Binding the Edge Strand of the Acetyltransferase YdaF

A tryptophan on a helix, next to the edge of a β-sheet, marked the site on the target, the putative ribosomal N-acetyltransferase YdaF from Micrococcales. A 63-residue minibinder was varied against this site, with each step made on the running best and compared with it. All structures and outcomes were computed, and none was checked by experiment.

Target sequence: METVALITERLVLRAPTSADVEAIEAACQDPEIPRWTTVPSPYTRADAEDFVRLVEGWWADGKETVWGIFADGRLIGMIGLHDIEDHHTGGHAEIGFWVVASARGKGYILEAARAVIDWGFAELGLVRITWRAVAGNVPSARTARALGFRYEGLQRQALTSPRGRDDGWFAGLLPSDDRTPVDWPVL

Starting binder: SYKFDIVIKFGDRVFIYGVNEEVHLANLRDFIEWLYDNGLISRELREEFLRNVKKLLIFLRKR

Modelled complex:
């Protein structure tokens, strides 16, 4: 599919391009990003160049939608819908995101994720969005709960990264949900 | 014919505006003012959007 830009109160979400390579490389030097995600560590300029090239192909194939999160024109994070499955009964995707340390605690991820979720349900016909994280990633889990995701369980040794395997927390959101946050047993 | 669609979702309501150039603005409030200044929305709709910025989803797509 063609790329889509999303506009929120404070943010522009747009696909990263070759013009963003230096900003991506700089943002991905934060060691907390590869700690909780599959982002390579150490992160190189070649990694950023490869990422931007892959993103173009992923959008075109409809397999993944990837947005840079821009606040006041500055890249502060990344968000996307991954493993997009098209099905005649409705589609599915997984939401994933990260934000640089200087932009954490400002509600930017909530604002960005609401836009991506609304777009994914409305424009991709998704009947479910999955959130998952390494068990113990409390900031990400609090974000998912605040978005209205319903906690579904812990899956032992379900997640892989360059560090090995981890237990995973899993949650789901449906288009019919009213998105009122509910308590999670793990938080 | 227009090269881009501006799509605004406000709850169950959808607004679609054709434009010939990619619009690059820093935030949603500036975008709403741009729509008004270019005659794409009424004063009443502008004020409603500005009161409800957190309920808006705006996206730009190539046609």
């Amino acid at each position: 599919m063609e790329t889509v830009a999303l506009i929120t109160e404070r943010l522009v979400l747009r696909a990263p391009t070759s013009a963003d390579v230096e900003a991506i490389e700089a943002a991905c030097q934060d060691p907390e990003i590869p700690r909780w995600t599959t982002v390579p560590s150490p992160y190189t300029r070649a990694d950023a160049e490869d990422f931007v090239r892959l993103v173009e192909g992923w959008w075109a194939d409809g397999k993944e939608t990837v947005w840079g999160i821009f606040a006041d024109g500055r890249l502060i994070g990344m968000i996307g819908l991954h493993d997009i499955e098209d099905h005649h009964t409705g589609g599915h995707a997984e939401i994933g995101f990260w934000v640089v340390a200087s932009a954490r605690g400002k509600g930017y991820i909530l604002e960005a994720a609401r836009a991506v979720i609304d777009w994914g349900f409305a424009e991709l016909g998704l009947v479910r969005i999955t959130w998952r994280a390494v068990a113990g990633n409390v900031p990400s889990a609090r974000t998912a709960r605040a978005l209205g995701f319903r906690y579904e369980g812990l899956q032992r040794q379900a997640l892989t990264s360059p560090r090995g395997r981890d237990d995973g927390w899993f949650a789901g959101l449906l288009p019919s949900d009213d998105r009122t946050p509910v308590d999670w047993p793990v938080l | 014919s227009y090269k881009f669609d501006i799509v605004i979702k406000f709850g169950d309501r959808v607004f679609i505006y054709g434009v010939n150039e990619e619009v690059h603005l820093a935030n949603l409030r500036d975008f709403i003012e741009w729509l008004y200044d270019n005659g794409l929305i009424s004063r009443e709709l502008r004020e409603e959007f500005l009161r409800n910025v957190k309920k808006l989803l705006i996206f730009l797509r190539k046609r």

In the starting model, the binder's third strand paired with the target's edge strand, through backbone hydrogen bonds from binder Ile58 and Leu60 to target Ile7 and Ala5. Binder Leu57 and Phe59 reached across to the helix bearing target Trp119, while binder Lys9 and Arg61 formed salt bridges with target Glu123. Further along, the binder's two helices met the target loop at Thr8 and Glu9.

The first step was Leu28Trp, in the binder's first helix, where leucine lay against target Thr8 and Glu9 and shared a backbone hydrogen bond with Thr8. The mutation was predicted to be tolerated, and the starting design remained the running best. Tryptophan kept those contacts, and binder Asn27 came to rest on target Arg10. The larger ring apparently found room but no useful new surface.

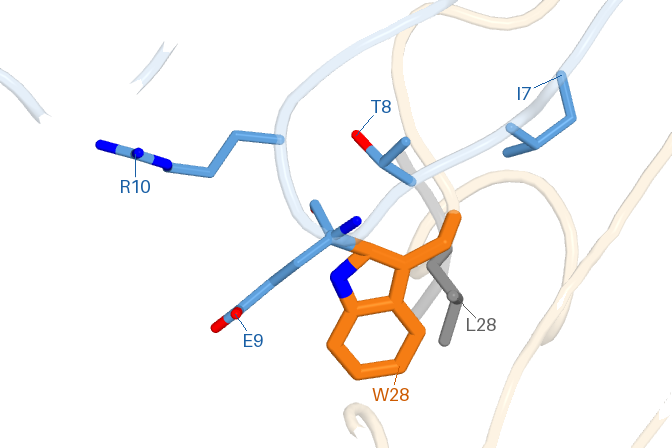
Leu28Trp is shown with the old side chain in gray, the new one in orange, and target Ile7, Thr8, Glu9 and Arg10 in blue. Here and below, any dashes link polar atoms that lie close in one sampled model; only those that persist from model to model count as bonds in the text.

Leu57Ala/Ile58Met altered the pairing strand. Leu57 had touched target Ala115, Asp118 and Trp119, while Ile58 lay against target Ile7 and bonded to its backbone. The variant was less likely to bind, by the model, and could not be placed reliably on the target. Alanine may have left the helix uncovered, and methionine favors strands less than isoleucine does, but the two effects could not be separated.

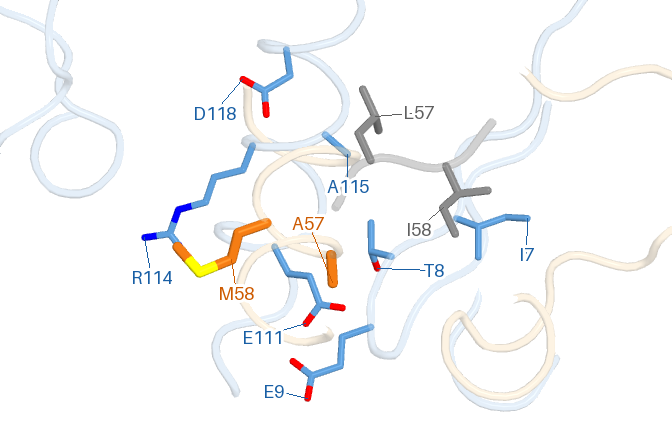
Leu57Ala/Ile58Met is overlaid on the earlier pose, near target Ile7, Ala115 and Asp118.

Near the binder's C-terminus, Lys62Asn replaced a lysine that only grazed target Glu2. This was predicted to be damaging, and no dependable complex emerged. Losing a positive charge near an acidic residue may have mattered, although so faint a contact explained little.

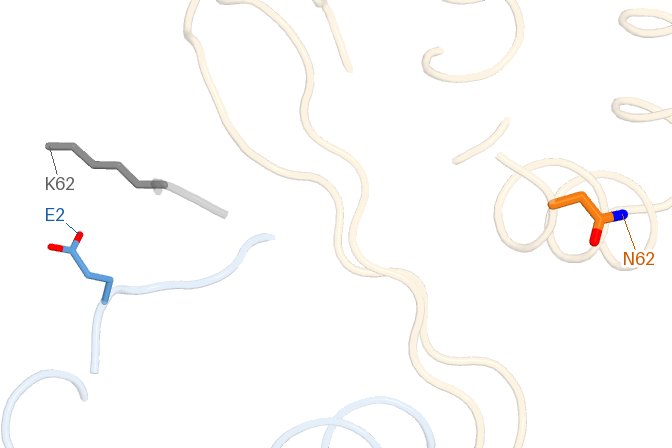
Lys62Asn is overlaid on the earlier pose, beside target Glu2.

The next step was Phe59Tyr/Arg61Asn. The phenylalanine had nestled among target Val4, Leu6, Trp119 and Glu123, and the arginine had paired with the charge of Glu123. By the model, the double mutant was less likely to bind, and its position on the target was uncertain. A hydroxyl in a largely nonpolar patch, the loss of a salt bridge, or both could have been responsible.

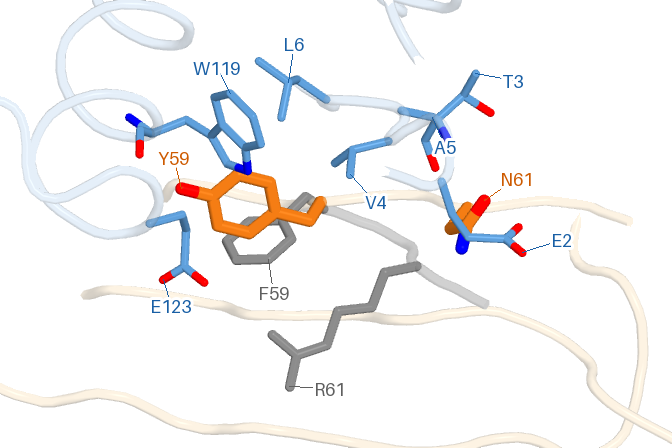
Phe59Tyr/Arg61Asn is overlaid on the earlier pose, with target Val4, Leu6, Trp119 and Glu123.

Asn27Gly removed a side chain from the loop before the binder's first helix, where it had brushed target Ile7, Thr8 and Glu9. The mutation was predicted to be damaging, and the model settled on no clear arrangement. Those light contacts hardly accounted for this, but glycine may have loosened the loop next to the backbone bond made by binder residue 28.

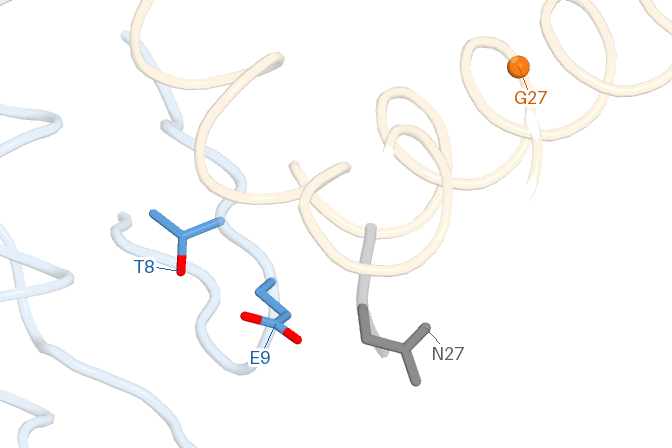
Asn27Gly is overlaid on the earlier pose, next to target Thr8 and Glu9.

Leu60Lys put a charge on the pairing strand, at a residue that held target Ala5 through its backbone. The prediction was that it would be tolerated, without a gain, so it was not kept. Lysine preserved the hydrogen bond, though binder Leu57 lost touch with target Ala115. A bond between main chains probably depended little on the side chain.

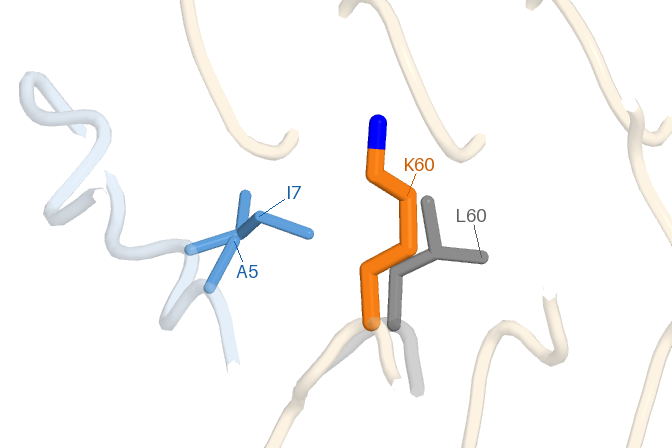
Leu60Lys is shown with target Ala5 and Ile7.

Phe59Arg exchanged the binder ring that lay on target Val4, Leu6, Trp119 and Glu123 for a long, charged side chain. The model judged this variant less likely to bind and offered no trustworthy placement. Although arginine could in principle pair with Glu123, it was probably a poor partner for the nonpolar residues around it.

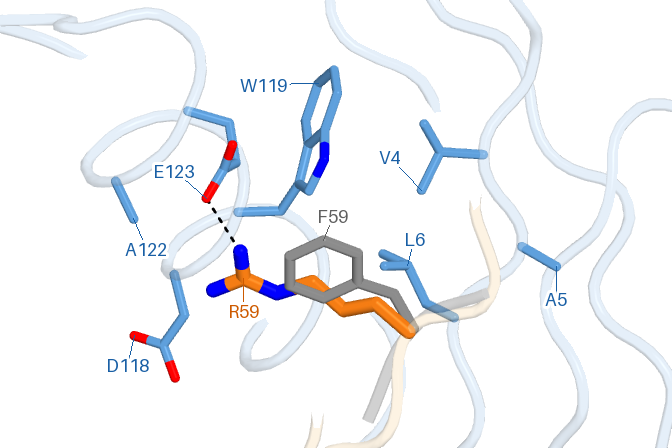
Phe59Arg is shown among target Val4, Leu6, Trp119 and Glu123.

Phe59His presented a smaller aromatic ring to the same target residues. It was predicted to be damaging, again with no well-defined complex. Histidine is much more polar than phenylalanine, which suggested that a flat ring alone did not satisfy this patch.

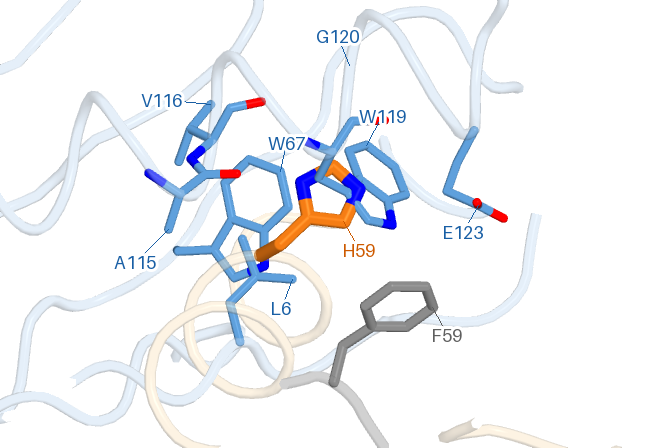
Phe59His is overlaid on the earlier pose, near target Leu6, Trp119 and Glu123.

Leu28Arg/Leu60Ser replaced two binder leucines, the first resting on target Thr8 and Glu9 and the second bonded to target Ala5. Together they left the design about as likely to bind, by the model, and the starting design stayed in place. Both backbone bonds survived, and Arg28 also lay against target Ile7 and hydrogen-bonded to its backbone. Binder Asn27 reached target Arg10, while binder Val53 and Leu57 parted from target Glu9 and Ala115, respectively. The gains and losses may have cancelled.

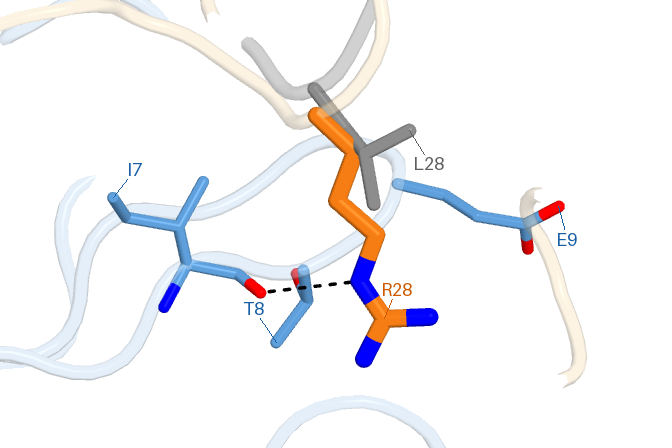
Leu28Arg is shown with target Ile7, Thr8 and Glu9.

Leu28Ala cut the side chain that lay on target Thr8 and Glu9 down to a methyl group. This variant was far more likely to bind, by the model, and became the running best. Alanine kept the backbone bond to Thr8 but gave up the leucine's packing. Binder Asn27 met target Arg10 and binder Leu57 left target Ala115, yet both shifts had occurred earlier without benefit. The contacts therefore did not explain the gain. Since leucine, tryptophan and arginine are all bulky, a small residue may have let the helix sit more comfortably against the target loop.

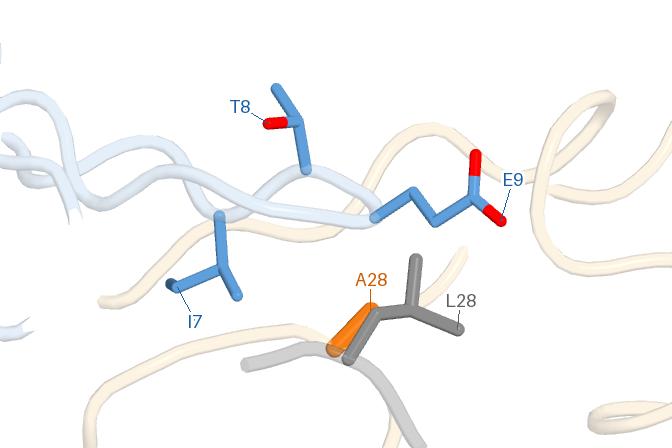
Leu28Ala is shown beside target Ile7, Thr8 and Glu9.

With Ala28 in place, Leu60Ile introduced a β-branched residue where the binder's backbone bonded to target Ala5. It was predicted to be tolerated, and the running best did not change. The hydrogen bond persisted, as it had with lysine and serine, consistent with a position that worked mainly through its backbone.

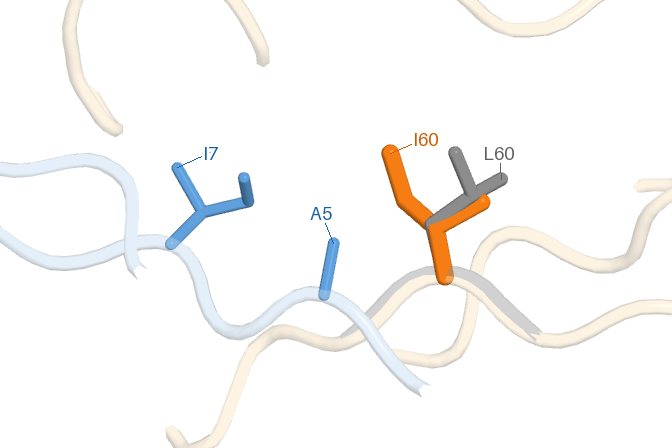
Leu60Ile is shown next to target Ala5 and Ile7.

In the binder's first strand, Lys9Gln removed the charge that formed a salt bridge with target Glu123. The model found the result less likely to bind. Glutamine still reached Glu123 with a hydrogen bond, but a neutral amide presumably could not replace the attraction between opposite charges.

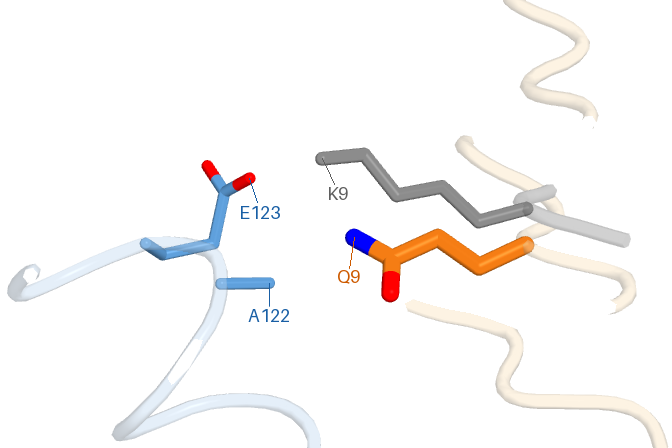
Lys9Gln is shown with target Ala122 and Glu123.

Leu25Pro/Leu60Ile changed a binder loop residue that had only skimmed target Val12, along with the strand residue bonded to target Ala5. The pair was predicted to be advantageous, and both mutations joined Ala28 in the running best. Pro25 settled against target Ile7, Ile60 kept the backbone bond, and binder Arg29 gained packing against target Glu9. Because Leu60Ile alone had made no clear difference, proline was the likelier cause, perhaps by stiffening the loop while covering a nonpolar side chain.

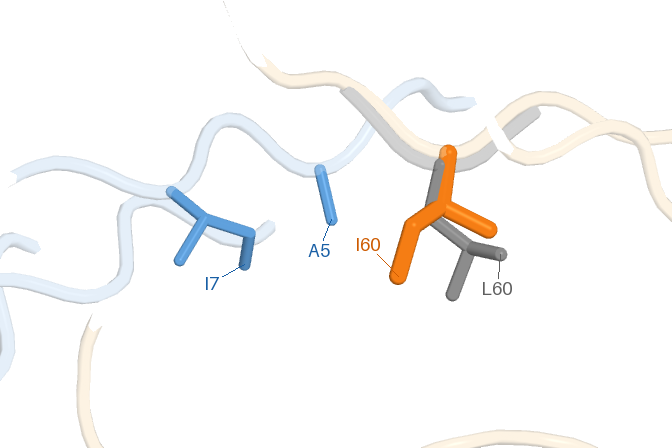
The Leu60Ile mutation of this pair is shown with target Ala5 and Ile7.

Lys54Gly removed a side chain of the binder's second helix that by then leaned on target Glu9. The design was neither more nor less likely to bind, by the model, and lysine was retained. Glycine made only glancing contact with Glu9, so the lysine's packing had probably contributed little.

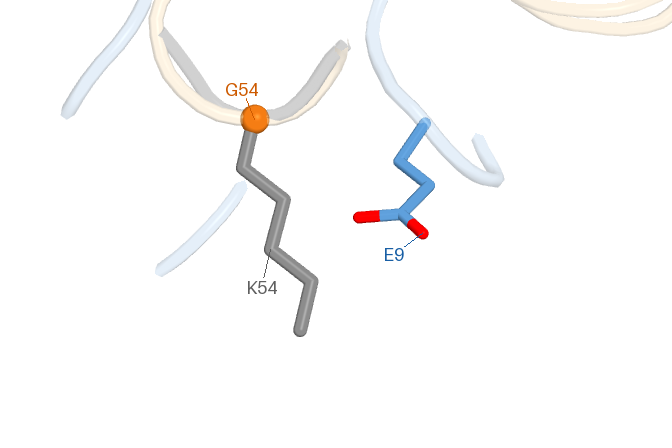
Lys54Gly is shown beside target Glu9.

Phe59Val placed a small nonpolar side chain where the binder's ring had spanned target Val4, Leu6, Trp119 and Glu123. The mutation was predicted to be damaging. Valine still touched Leu6 and Trp119 but fell short of the others. Elsewhere, binder Leu57 regained target Ala115, and binder Lys62 drew away from target Glu2. The patch seemed to require reach as well as nonpolar character.

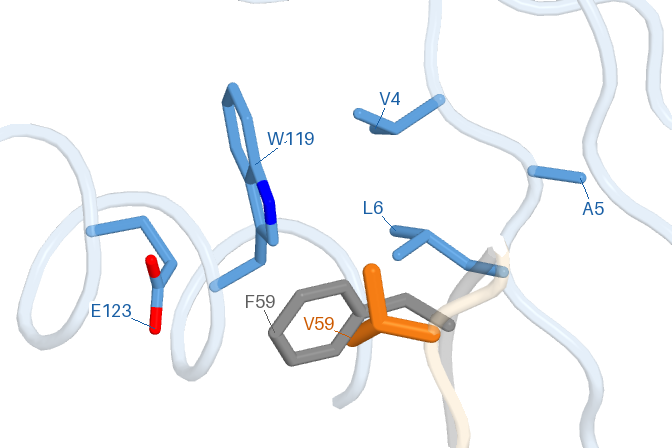
Phe59Val is shown among target Val4, Leu6, Trp119 and Glu123.

In the binder's first helix, Phe31Leu replaced a ring that rested on target Ile7. By the model, this made the design more likely to bind, and it became the running best. Leucine scarcely reached Ile7, binder Arg29 lost its packing and salt bridge with target Glu9, and binder Lys62 lost its packing on target Glu2. These losses did not explain the improvement. Possibly the smaller residue eased crowding around Ile7, which binder Pro25 and Ile58 also touched.

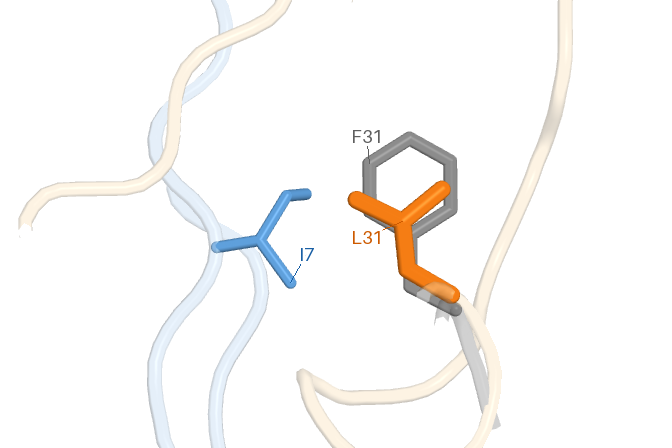
Phe31Leu is shown with target Ile7.

Leu31Met/Val53Ile involved both binder helices, where Leu31 had been in light contact with target Ile7 and Val53 had lain against target Glu9. The combination was predicted to be tolerated but was not carried forward. Met31 and Ile53 only brushed those same partners, and binder Lys62 returned to target Glu2. Such conservative exchanges probably altered the interface little.

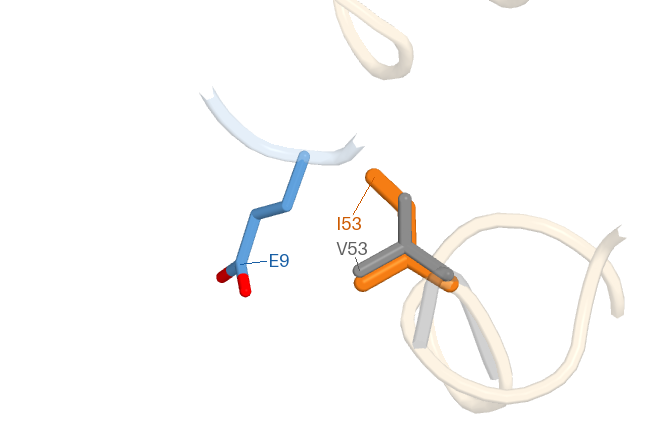
Val53Ile is shown beside target Glu9.

The best design overall carried Leu25Pro/Leu28Ala/Phe31Leu/Leu60Ile. By the model, it was far more likely to bind than the starting design, and its interface was predicted with confidence.

Final binder: SYKFDIVIKFGDRVFIYGVNEEVHPANARDLIEWLYDNGLISRELREEFLRNVKKLLIFIRKR

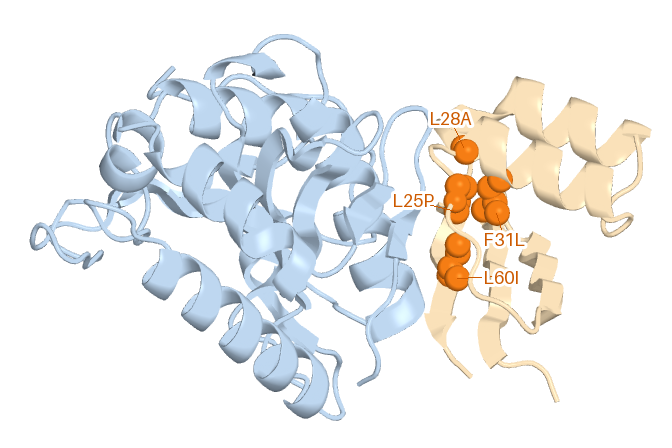
The final complex is shown with the target in pale blue, the binder in pale orange, and the side chains that differ from the start as orange spheres.

Taken together, the predictions favored a binder strand paired with target Ala5 and Ile7, with nonpolar side chains reaching toward target Trp119. Binder position 59 called for a large hydrophobic residue, as phenylalanine outranked arginine, histidine and valine. Leu57, Ile58 and Arg61 seemed worth keeping in that strand, although each was changed only in a double mutant. Position 60 accepted varied side chains, with isoleucine also touching target Ile7 in the final model. Lysine was preferred to a neutral amide at binder position 9, opposite target Glu123, and at position 62, near target Glu2.

Around target Ile7 and the loop after it, the predictions favored compact binder residues: above all alanine at 28, with its backbone bond to target Thr8, then leucine at 31 and probably proline at 25. Binder positions 53 and 54 appeared less demanding. The changes to avoid were glycine at 27, loss of the charge at 9 or 62, and a polar or undersized side chain at 59.